Scientist: The target is an isochorismatase-like domain-containing protein, and the site is a surface of helices, strands and connecting loops. The binder is a nanobody, numbered sequentially along its chain, as is the target.

Target sequence: MLLDVANSTLVIVDVQEKLAPVIHQRDQLIARMRWLGEIAHELDVCTLVTEQYPKGLGISVDDLSAVIENARVVEKLHFSAWQEPMFKDVITQQGKKQVVLMGMEAHVCILQTAHDLKQAGYHVFVVEDAVGSRRESDKQTALARLRQLDIHIVSSEMVAYEWLHQSGTDTFRHITKNWIRG

Starting nanobody: QLQLQESGPGLVKPSETLSLTCTVSGGSISSKGYLWGWIRQPPGKGLEWIGHIMAKGHTNYNPSLENRVTISVDTSKNQFSLKLSSVTAADTAVYYCARASNRATSRIDFDYRGQGTLVTVSS

This is the structural model for those sequences.
């Protein structure tokens, strides 16, 4: 199935001050998260952000502050965000069926959140170039397992183009000029 | 200093729509990192969260009310509003508008609140 901009929620998982520095390819991943998060905001896609035990791991990284400021932020102690009552309430109330996941770690909170959302009846899309783990091998194992669970593995540019769905609109020109061209 | 002020009719007939406006002064409703919400307190009861809206228009509502509630924002007037349709006597309450952090851990955890306005549902 393709993503529908009117039926999508974006979820950024645990991109935090004390976790992000140890993530393989950290700068590249955060740049893609910011890029897609900005596009989501421009296209009126609601963004949710989770923070695992922020008293210990810090809050979300400053590099994402503009995206975070336009999002609903939910603290969690469960690795699966779905197991946190506040997250479940917020995402359920969006009334959307498609969930786009990015963040860290791919093999822990991303994997478990994607699994639980799938079991809850959501169509789940994991953004391959915007998820990370400390070790690349853990990320690759997680992505392979997610494919076996019928979870969609996509790139950030696939998400943007599926949300745009056609060229020649003012929206298409605006997004391509400011985020895609160059 | 940020201030929130509720306005609207204090008396609404059963089956009609309750309509309230919150005017924000001393700050901008477009300020990032905030949720703009409505809560109410029925006589002799605790606070009940009605819902909130972000400046961009994304809403969340109390599930028990969601079929009757519309919250909207007008950034040009620095206002947000509540409409609650098909009211009954059970909707008689003091209604407050409020601001919360987008990091709030409770639906009634807010940093600024209006003085409240009593709305009575009566024939």
């Amino acid at each position: 199935m393709l993503l529908d901009v009117a039926n999508s929620t974006l979820v950024i998982v645990d991109v935090q001050e004390k976790l992000a520095p140890v993530i393989h390819q950290r700068d590249q991943l955060i740049a893609r998260m910011r890029w897609l998060g900005e596009i989501a905001h421009e296209l009126d896609v609601c963004t949710l952000v989770t923070e695992q035990y922020p008293k210990g791991l810090g809050i979300s990284v400053d590099d994402l502050s503009a995206v975070i400021e336009n999002a609903r932020v939910v603290e969690k102690l469960h690795f699966s965000a779905w197991q946190e009552p506040m997250f479940k309430d917020v995402i359920t109330q969006q009334g959307k069926k498609q969930v786009v996941l990015m963040g860290m770690e791919a093999h822990v909170c991303i994997l478990q959140t994607a699994h639980d959302l799938k079991q809850a009846g959501y169509h789940v899309f994991v953004v391959e170039d915007a998820v990370g783990s400390r070790r690349e091998s853990d990320k690759q194992t997680a992505l392979a397992r997610l494919r076996q669970l019928d979870i969609h593995i996509v790139s950030s540019e696939m998400v943007a183009y599926e949300w745009l769905h056609q060229s020649g609109t003012d929206t298409f020109r605006h997004i391509t000029k400011n985020w895609i061209r160059g | 200093q940020l201030q929130l002020q509720e306005s609207g009719p204090g008396l609404v007939k059963p089956s009609e729509t309750l309509s309230l406006t919150c005017t924000v002064s001393g700050g901008s409703i477009s300020s990032k990192g905030y949720l703009w919400g409505w809560i109410r307190q029925p006589p002799g009861k605790g606070l009940e969260w009605i819902g909130h809206i972000m400046a961009k228009g994304h809403t969340n509502y109390n599930p028990s009310l969601e079929n009757r509630v519309t919250i909207s924002v007008d950034t040009s007037k620095n206002q947000f509003s509540l409409k609650l349709s098909s009211v009954t006597a059970a909707d008689t309450a003091v209604y407050y508008c409020a601001r919360a952090s987008n990091r709030a851990t409770s639906r009634i955890d807010f940093d600024y609140r209006g003085q409240g306005t009593l709305v009575t549902v009566s024939s």

Colleague: The structures and the effect of each mutation are inferred from computation, not measured. Each variant is compared with the parent sequence, the best design up to that point.

Scientist: In the binder's CDR1, Gly33 forms a backbone-to-backbone hydrogen bond with target Glu69. Is the Gly33 to His variant likely to gain or lose affinity?

Colleague: It is predicted to lose a great deal, and no reliable bound arrangement emerges. The bond may need a close approach or a backbone shape that glycine permits.

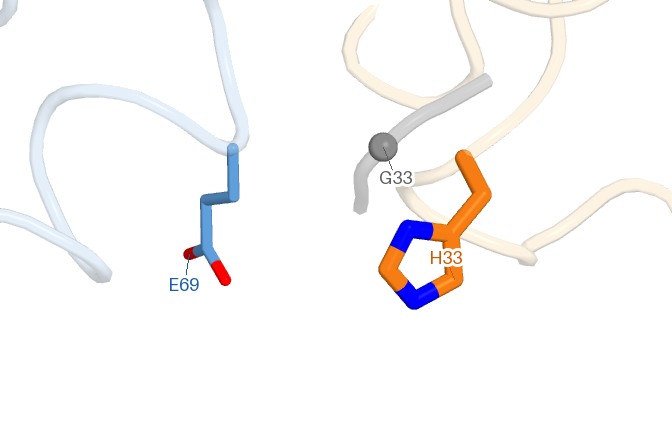
Binder Gly33 to His beside target Glu69, with the old residue in gray, the new in orange and the target in blue. Each close-up shows one of several predicted models, with close polar atoms joined by dashes; some don't hold up in repeat predictions, and the text doesn't count them.

Scientist: In CDR3, Asn102 hydrogen-bonds to the backbone of target Ile68 and Ala71, while its own backbone bonds to target Arg72 and Val73. Would Asn102 to Glu make a poorer binder?

Colleague: Yes, a far poorer one by prediction, with no dependable placement on the target. Asparagine's amide can donate hydrogen bonds to backbone carbonyls, whereas glutamate probably repels them.

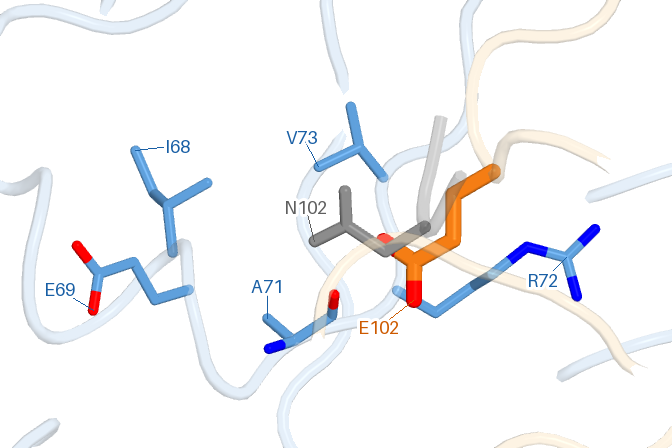
Binder Asn102 to Glu, with target Ile68, Glu69, Ala71, Arg72 and Val73.

Scientist: Thr59 in CDR2 grazes target Gln94, and Arg107 in CDR3 grazes target Met86 and Asp89. Would Thr59 to Ala with Arg107 to Gly change binding?

Colleague: Yes, the variant is predicted to bind more strongly, and it becomes the parent sequence. Ala59 brushes target Gln93 and Gln94, and Gly107 has no lasting contact. These contacts don't explain the gain, and neither mutation can be credited alone.

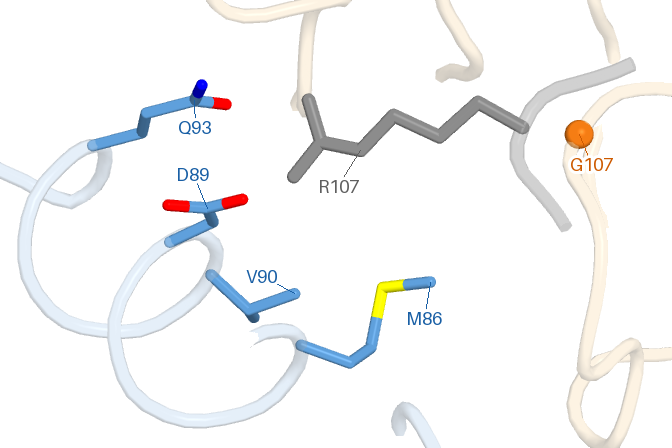
Binder Arg107 to Gly, with target Met86, Asp89, Val90 and Gln93.

Scientist: His58 in CDR2 rests against target Cys46. If we swap in His58 to Ile, does the binder hold on any differently?

Colleague: Not really; the modelled hold is about the same, so the parent sequence stays. Ile58 meets target Cys46 and Gln94, and binder Met54 gains contact with target Arg72. Isoleucine seems to replace the ring adequately without improving on it.

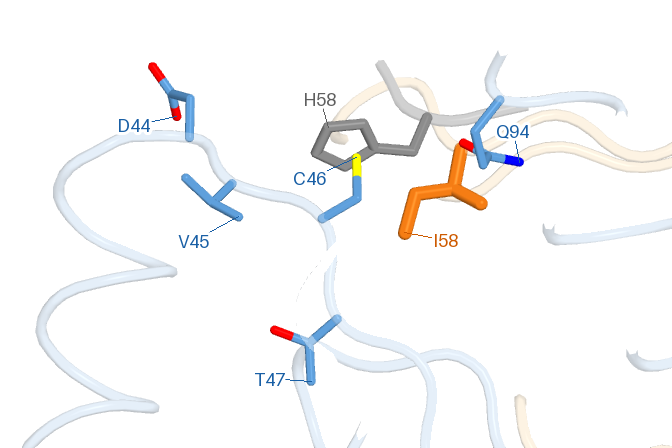
Binder His58 to Ile, with target Asp44, Val45, Cys46, Thr47 and Gln94.

Scientist: What does His58 to Lys with Asn60 to His do to binding? Binder His58 has that Cys46 contact, and Asn60 lies against target Val90 and hydrogen-bonds to its backbone.

Colleague: The pair impairs predicted binding. Lys58 makes no stable contact, while His60 touches target Val90 and Gln93 without the hydrogen bond. Either loss could be responsible.

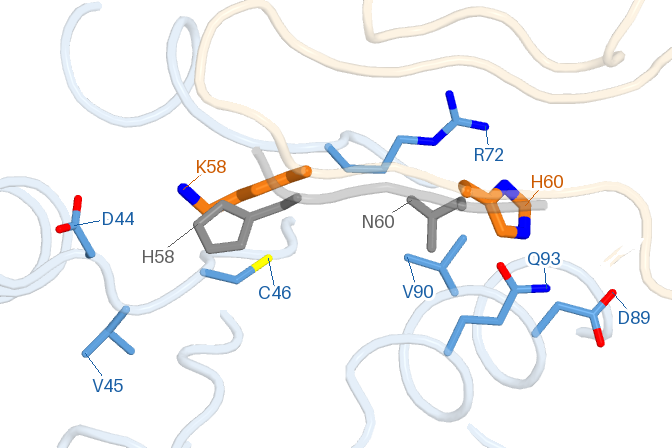
Binder Asn60 to His and His58 to Lys, with target residues including Cys46, Val90 and Gln93.

Scientist: Take binder Asn102 again, bonded to target Ile68, Ala71, Arg72 and Val73. Is Asn102 to Pro likely to raise or lower affinity?

Colleague: Expected affinity falls sharply, and the binder's position becomes uncertain. Proline has neither a side-chain amide nor a backbone NH, so it probably cannot pair with this stretch of target backbone.

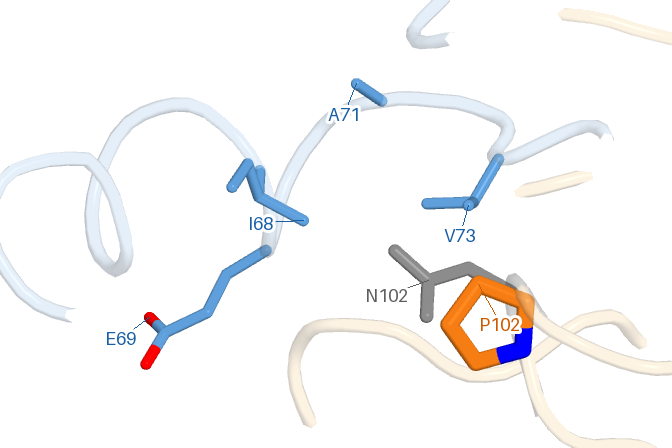
Binder Asn102 to Pro, with target Ile68, Glu69, Ala71 and Val73.

Scientist: Its CDR3 neighbour Ser101 has no consistent target contact. Suppose Ser101 to Glu were present. Would the binder be poorer?

Colleague: No, it is computed to be about as good, and the mutation isn't kept. Glu101 doesn't engage the target either, which is presumably why the charge is tolerated.

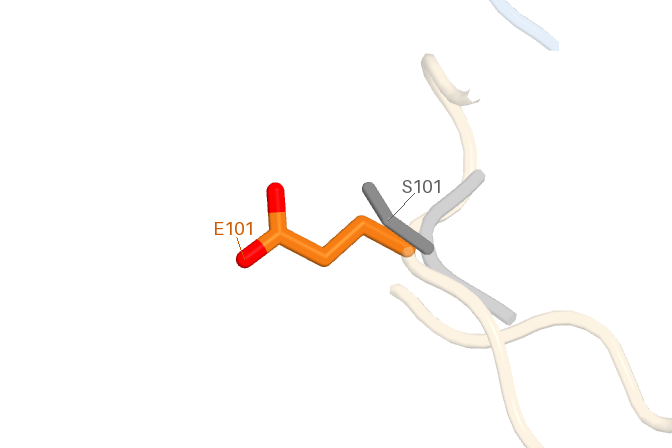
Binder Ser101 to Glu, with no target residue near enough to be drawn.

Scientist: Leu35 in CDR1 leans on target Arg72, and binder Asn102 has its hydrogen-bond network. Would Leu35 to Gln with Asn102 to Met bind any differently from the parent sequence?

Colleague: Yes, far more weakly in the prediction, which yields no trustworthy complex. Methionine cannot reproduce the amide's bonds, consistent with the earlier losses at 102, though Gln35 may contribute too.

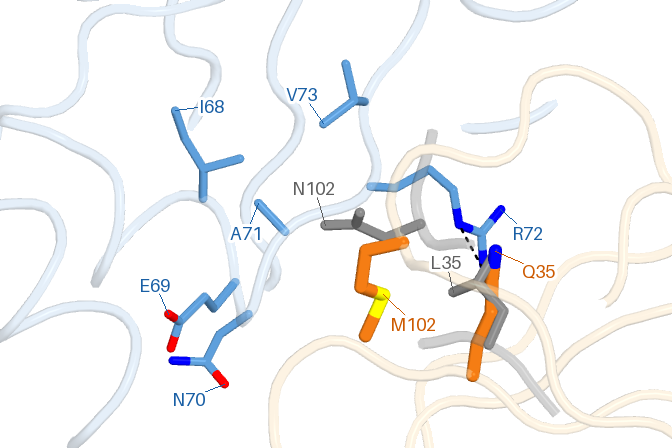
Binder Asn102 to Met and Leu35 to Gln, with target Ile68 through Val73.

Scientist: Binder Asn60 touches target Val90 and bonds to its backbone. With Asn60 to Leu, does the hold change?

Colleague: Yes, it is predicted to hold on better, and Leu60 joins the parent sequence. The hydrogen bond goes, but leucine lies against target Asp89, Val90 and Gln93. The backbones of binder His52 and His58 gain bonds to target Arg72, and binder Glu66 meets target Gln93. Covering this helix face with a nonpolar group seems to be worth more than the lost bond.

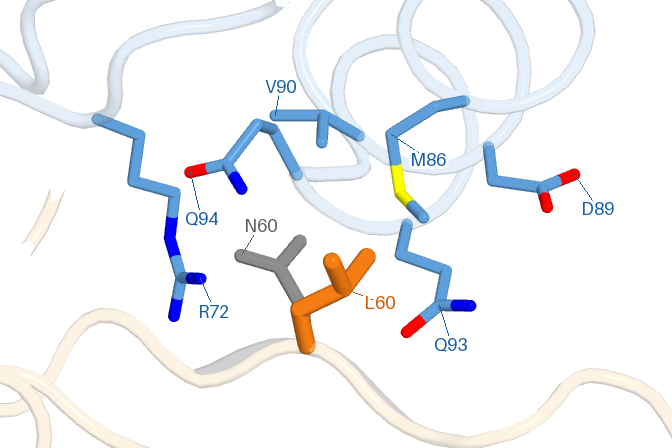
Binder Asn60 to Leu, with target residues including Arg72, Asp89, Val90 and Gln93.

Scientist: In this parent sequence, Asn102 bonds to the backbone of target Ile68, Ala71 and Val73. Explain what Asn102 to Trp does.

Colleague: It severely impairs modelled binding, leaving no credible docked arrangement. Bulk may add to the trouble, but the likeliest common cause at 102 is the loss of a small amide that fits the target's backbone.

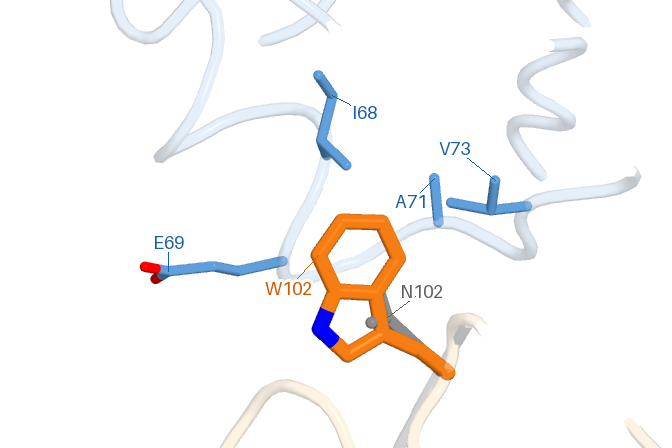
Binder Asn102 to Trp, with target Ile68, Glu69, Ala71 and Val73.

Scientist: Consider Leu35 to Asp, His58 to Trp and Leu60 to Trp together. Binder Leu35 now only skims target Arg72, His58 touches target Cys46 and bonds through its backbone to Arg72, and Leu60 covers target Asp89, Val90 and Gln93. Is affinity likely to rise or fall?

Colleague: It is predicted to rise, and all three are carried forward. Asp35 forms a salt bridge with target Arg72, Trp58 spreads over the target loop of Asp44, Val45 and Cys46, and Trp60 sits against target Arg72 and Val90. The backbones of binder Asn102 and Ala104 gain bonds to Arg72, while binder His52 loses its own and binder Glu66 loses a hydrogen bond to target Gln93. The broad rings may fill the interface better, but this variant can't separate them from the salt bridge.

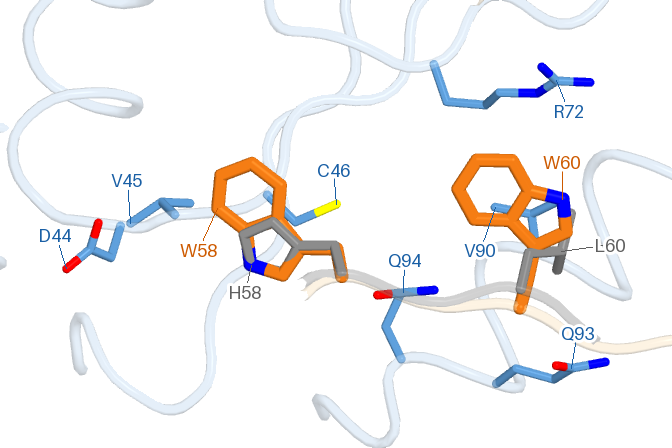
Binder His58 to Trp and Leu60 to Trp, with target residues including Asp44, Val45, Cys46, Arg72 and Val90.

Scientist: Binder Asp35 has that salt bridge with target Arg72. Suppose we take Asp35 to Leu. Would the binder become poorer?

Colleague: No, it is predicted to be better, and this becomes the parent sequence. Leu35 rests on target Arg72. Binder Lys32, Trp58 and Trp60 add contacts with target Asn70, His41 and Cys46 respectively, while binder Glu66 leaves target Gln93. The salt bridge may not repay the cost of stripping water from aspartate. This design differs from the earlier Leu60 parent sequence only by the tryptophans, so as a pair they account for the gain over it.

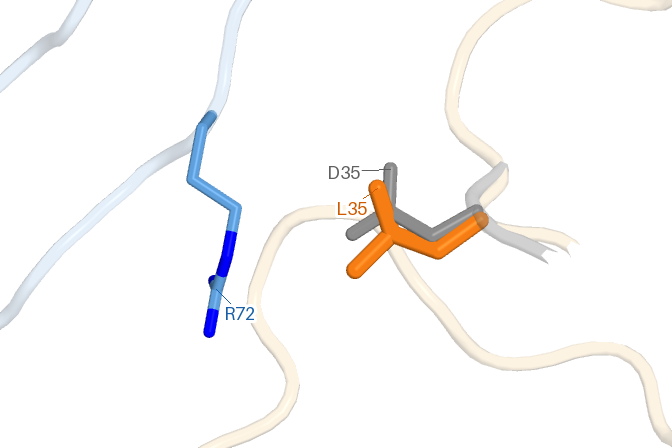
Binder Asp35 to Leu beside target Arg72.

Scientist: Lys56 in CDR2 lies along target His41, bonds to its backbone and forms a salt bridge with target Asp44. Would Lys56 to Glu bind any differently?

Colleague: Yes, more weakly, according to the prediction. Glu56 still touches His41 and hydrogen-bonds to it, but the salt bridge is gone. A negative charge near target Asp44 probably turns attraction into repulsion.

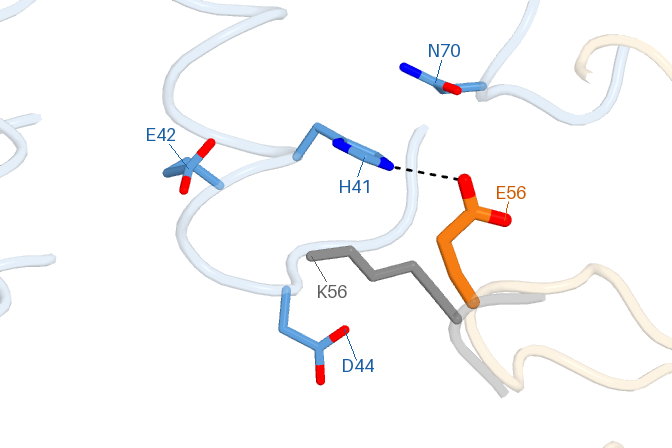
Binder Lys56 to Glu, with target His41, Glu42, Asp44 and Asn70.

Scientist: Binder Trp58 covers target His41 and Asp44 through Cys46, and the Ala59 backbone bonds to target Gln94. Binder Arg103 forms a salt bridge with target Glu51 and touches target Ile59 and Val73. If we swap in Trp58 to Tyr, Ala59 to Ser and Arg103 to Gly, does the hold change?

Colleague: Yes, the computed hold is much weaker. Tyr58 keeps only target Cys46, Ser59 has no persistent contact, and Gly103 just brushes target Val73 and Glu75. Binder Lys32 also loses target Asn70, and Trp60 loses target Gln93. The smaller ring and missing salt bridge are plausible causes, but the mutations' shares are unknown.

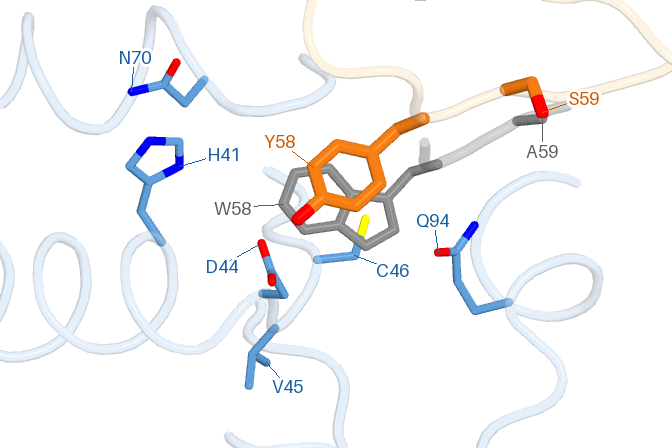
Binder Trp58 to Tyr and Ala59 to Ser, with target residues including His41, Asp44, Cys46 and Gln94.

Scientist: What do Lys32 to Arg, Trp58 to His and Trp60 to Leu do together? Binder Lys32 touches target Glu69 and Asn70, and Trp58 covers the patch just described. Trp60 contacts target Cys46, Arg72, Val90, Gln93 and Gln94, and bonds to the Val90 backbone.

Colleague: They greatly impair predicted binding. Arg32 only skims target Ala66, Glu69 and Asn70. His58 touches target Cys46 and makes a backbone bond to Arg72, and Leu60 meets target Arg72, Asp89, Val90 and Gln93. Binder Glu66 regains target Gln93, but Ala59 loses its bond to target Gln94. Removing the tryptophans probably explains much of the drop, though Arg32 may add to it.

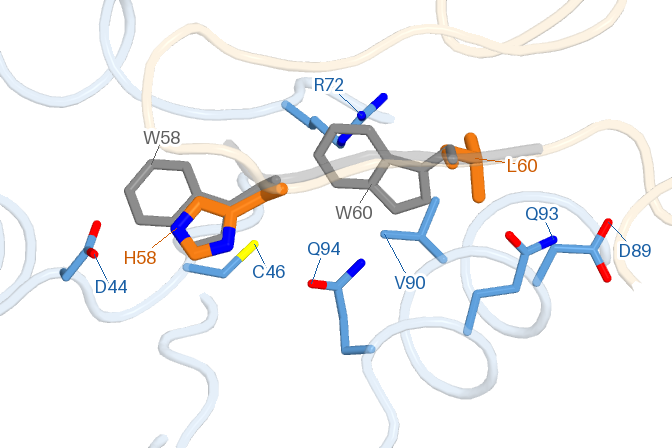
Binder Trp60 to Leu and Trp58 to His, with target residues including Cys46, Arg72, Val90 and Gln94.

Scientist: Which design is best overall?

Colleague: The one produced by Asp35 to Leu. Relative to the start, it carries His58 to Trp, Thr59 to Ala, Asn60 to Trp and Arg107 to Gly. It is predicted to bind far better, with a confidently modelled interface.

Final nanobody: QLQLQESGPGLVKPSETLSLTCTVSGGSISSKGYLWGWIRQPPGKGLEWIGHIMAKGWAWYNPSLENRVTISVDTSKNQFSLKLSSVTAADTAVYYCARASNRATSGIDFDYRGQGTLVTVSS

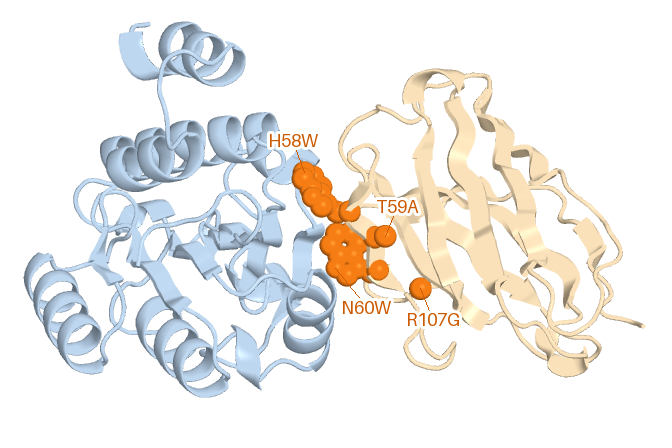
The final complex, with the target in pale blue, the binder in pale orange and side chains that differ from the start as orange spheres.

Scientist: So what does this target want from a binder?

Colleague: The predictions favor hydrogen bonding to the target backbone between Ile68 and Val73, through binder Gly33 and Asn102. In CDR2 they favor tryptophans together at 58 and 60, covering the target's Asp44 to Cys46 loop and the helix around Val90. They prefer positive lysine at binder 56, facing target Asp44, and nonpolar leucine over aspartate at binder 35, even beside target Arg72. Binder Arg103, paired with target Glu51, looks worth keeping, as do Ala59 and Gly107, though that evidence comes only from combined mutations.

They argue against replacing binder Asn102, adding bulk at 33, putting an acid at 56 or shrinking both tryptophans.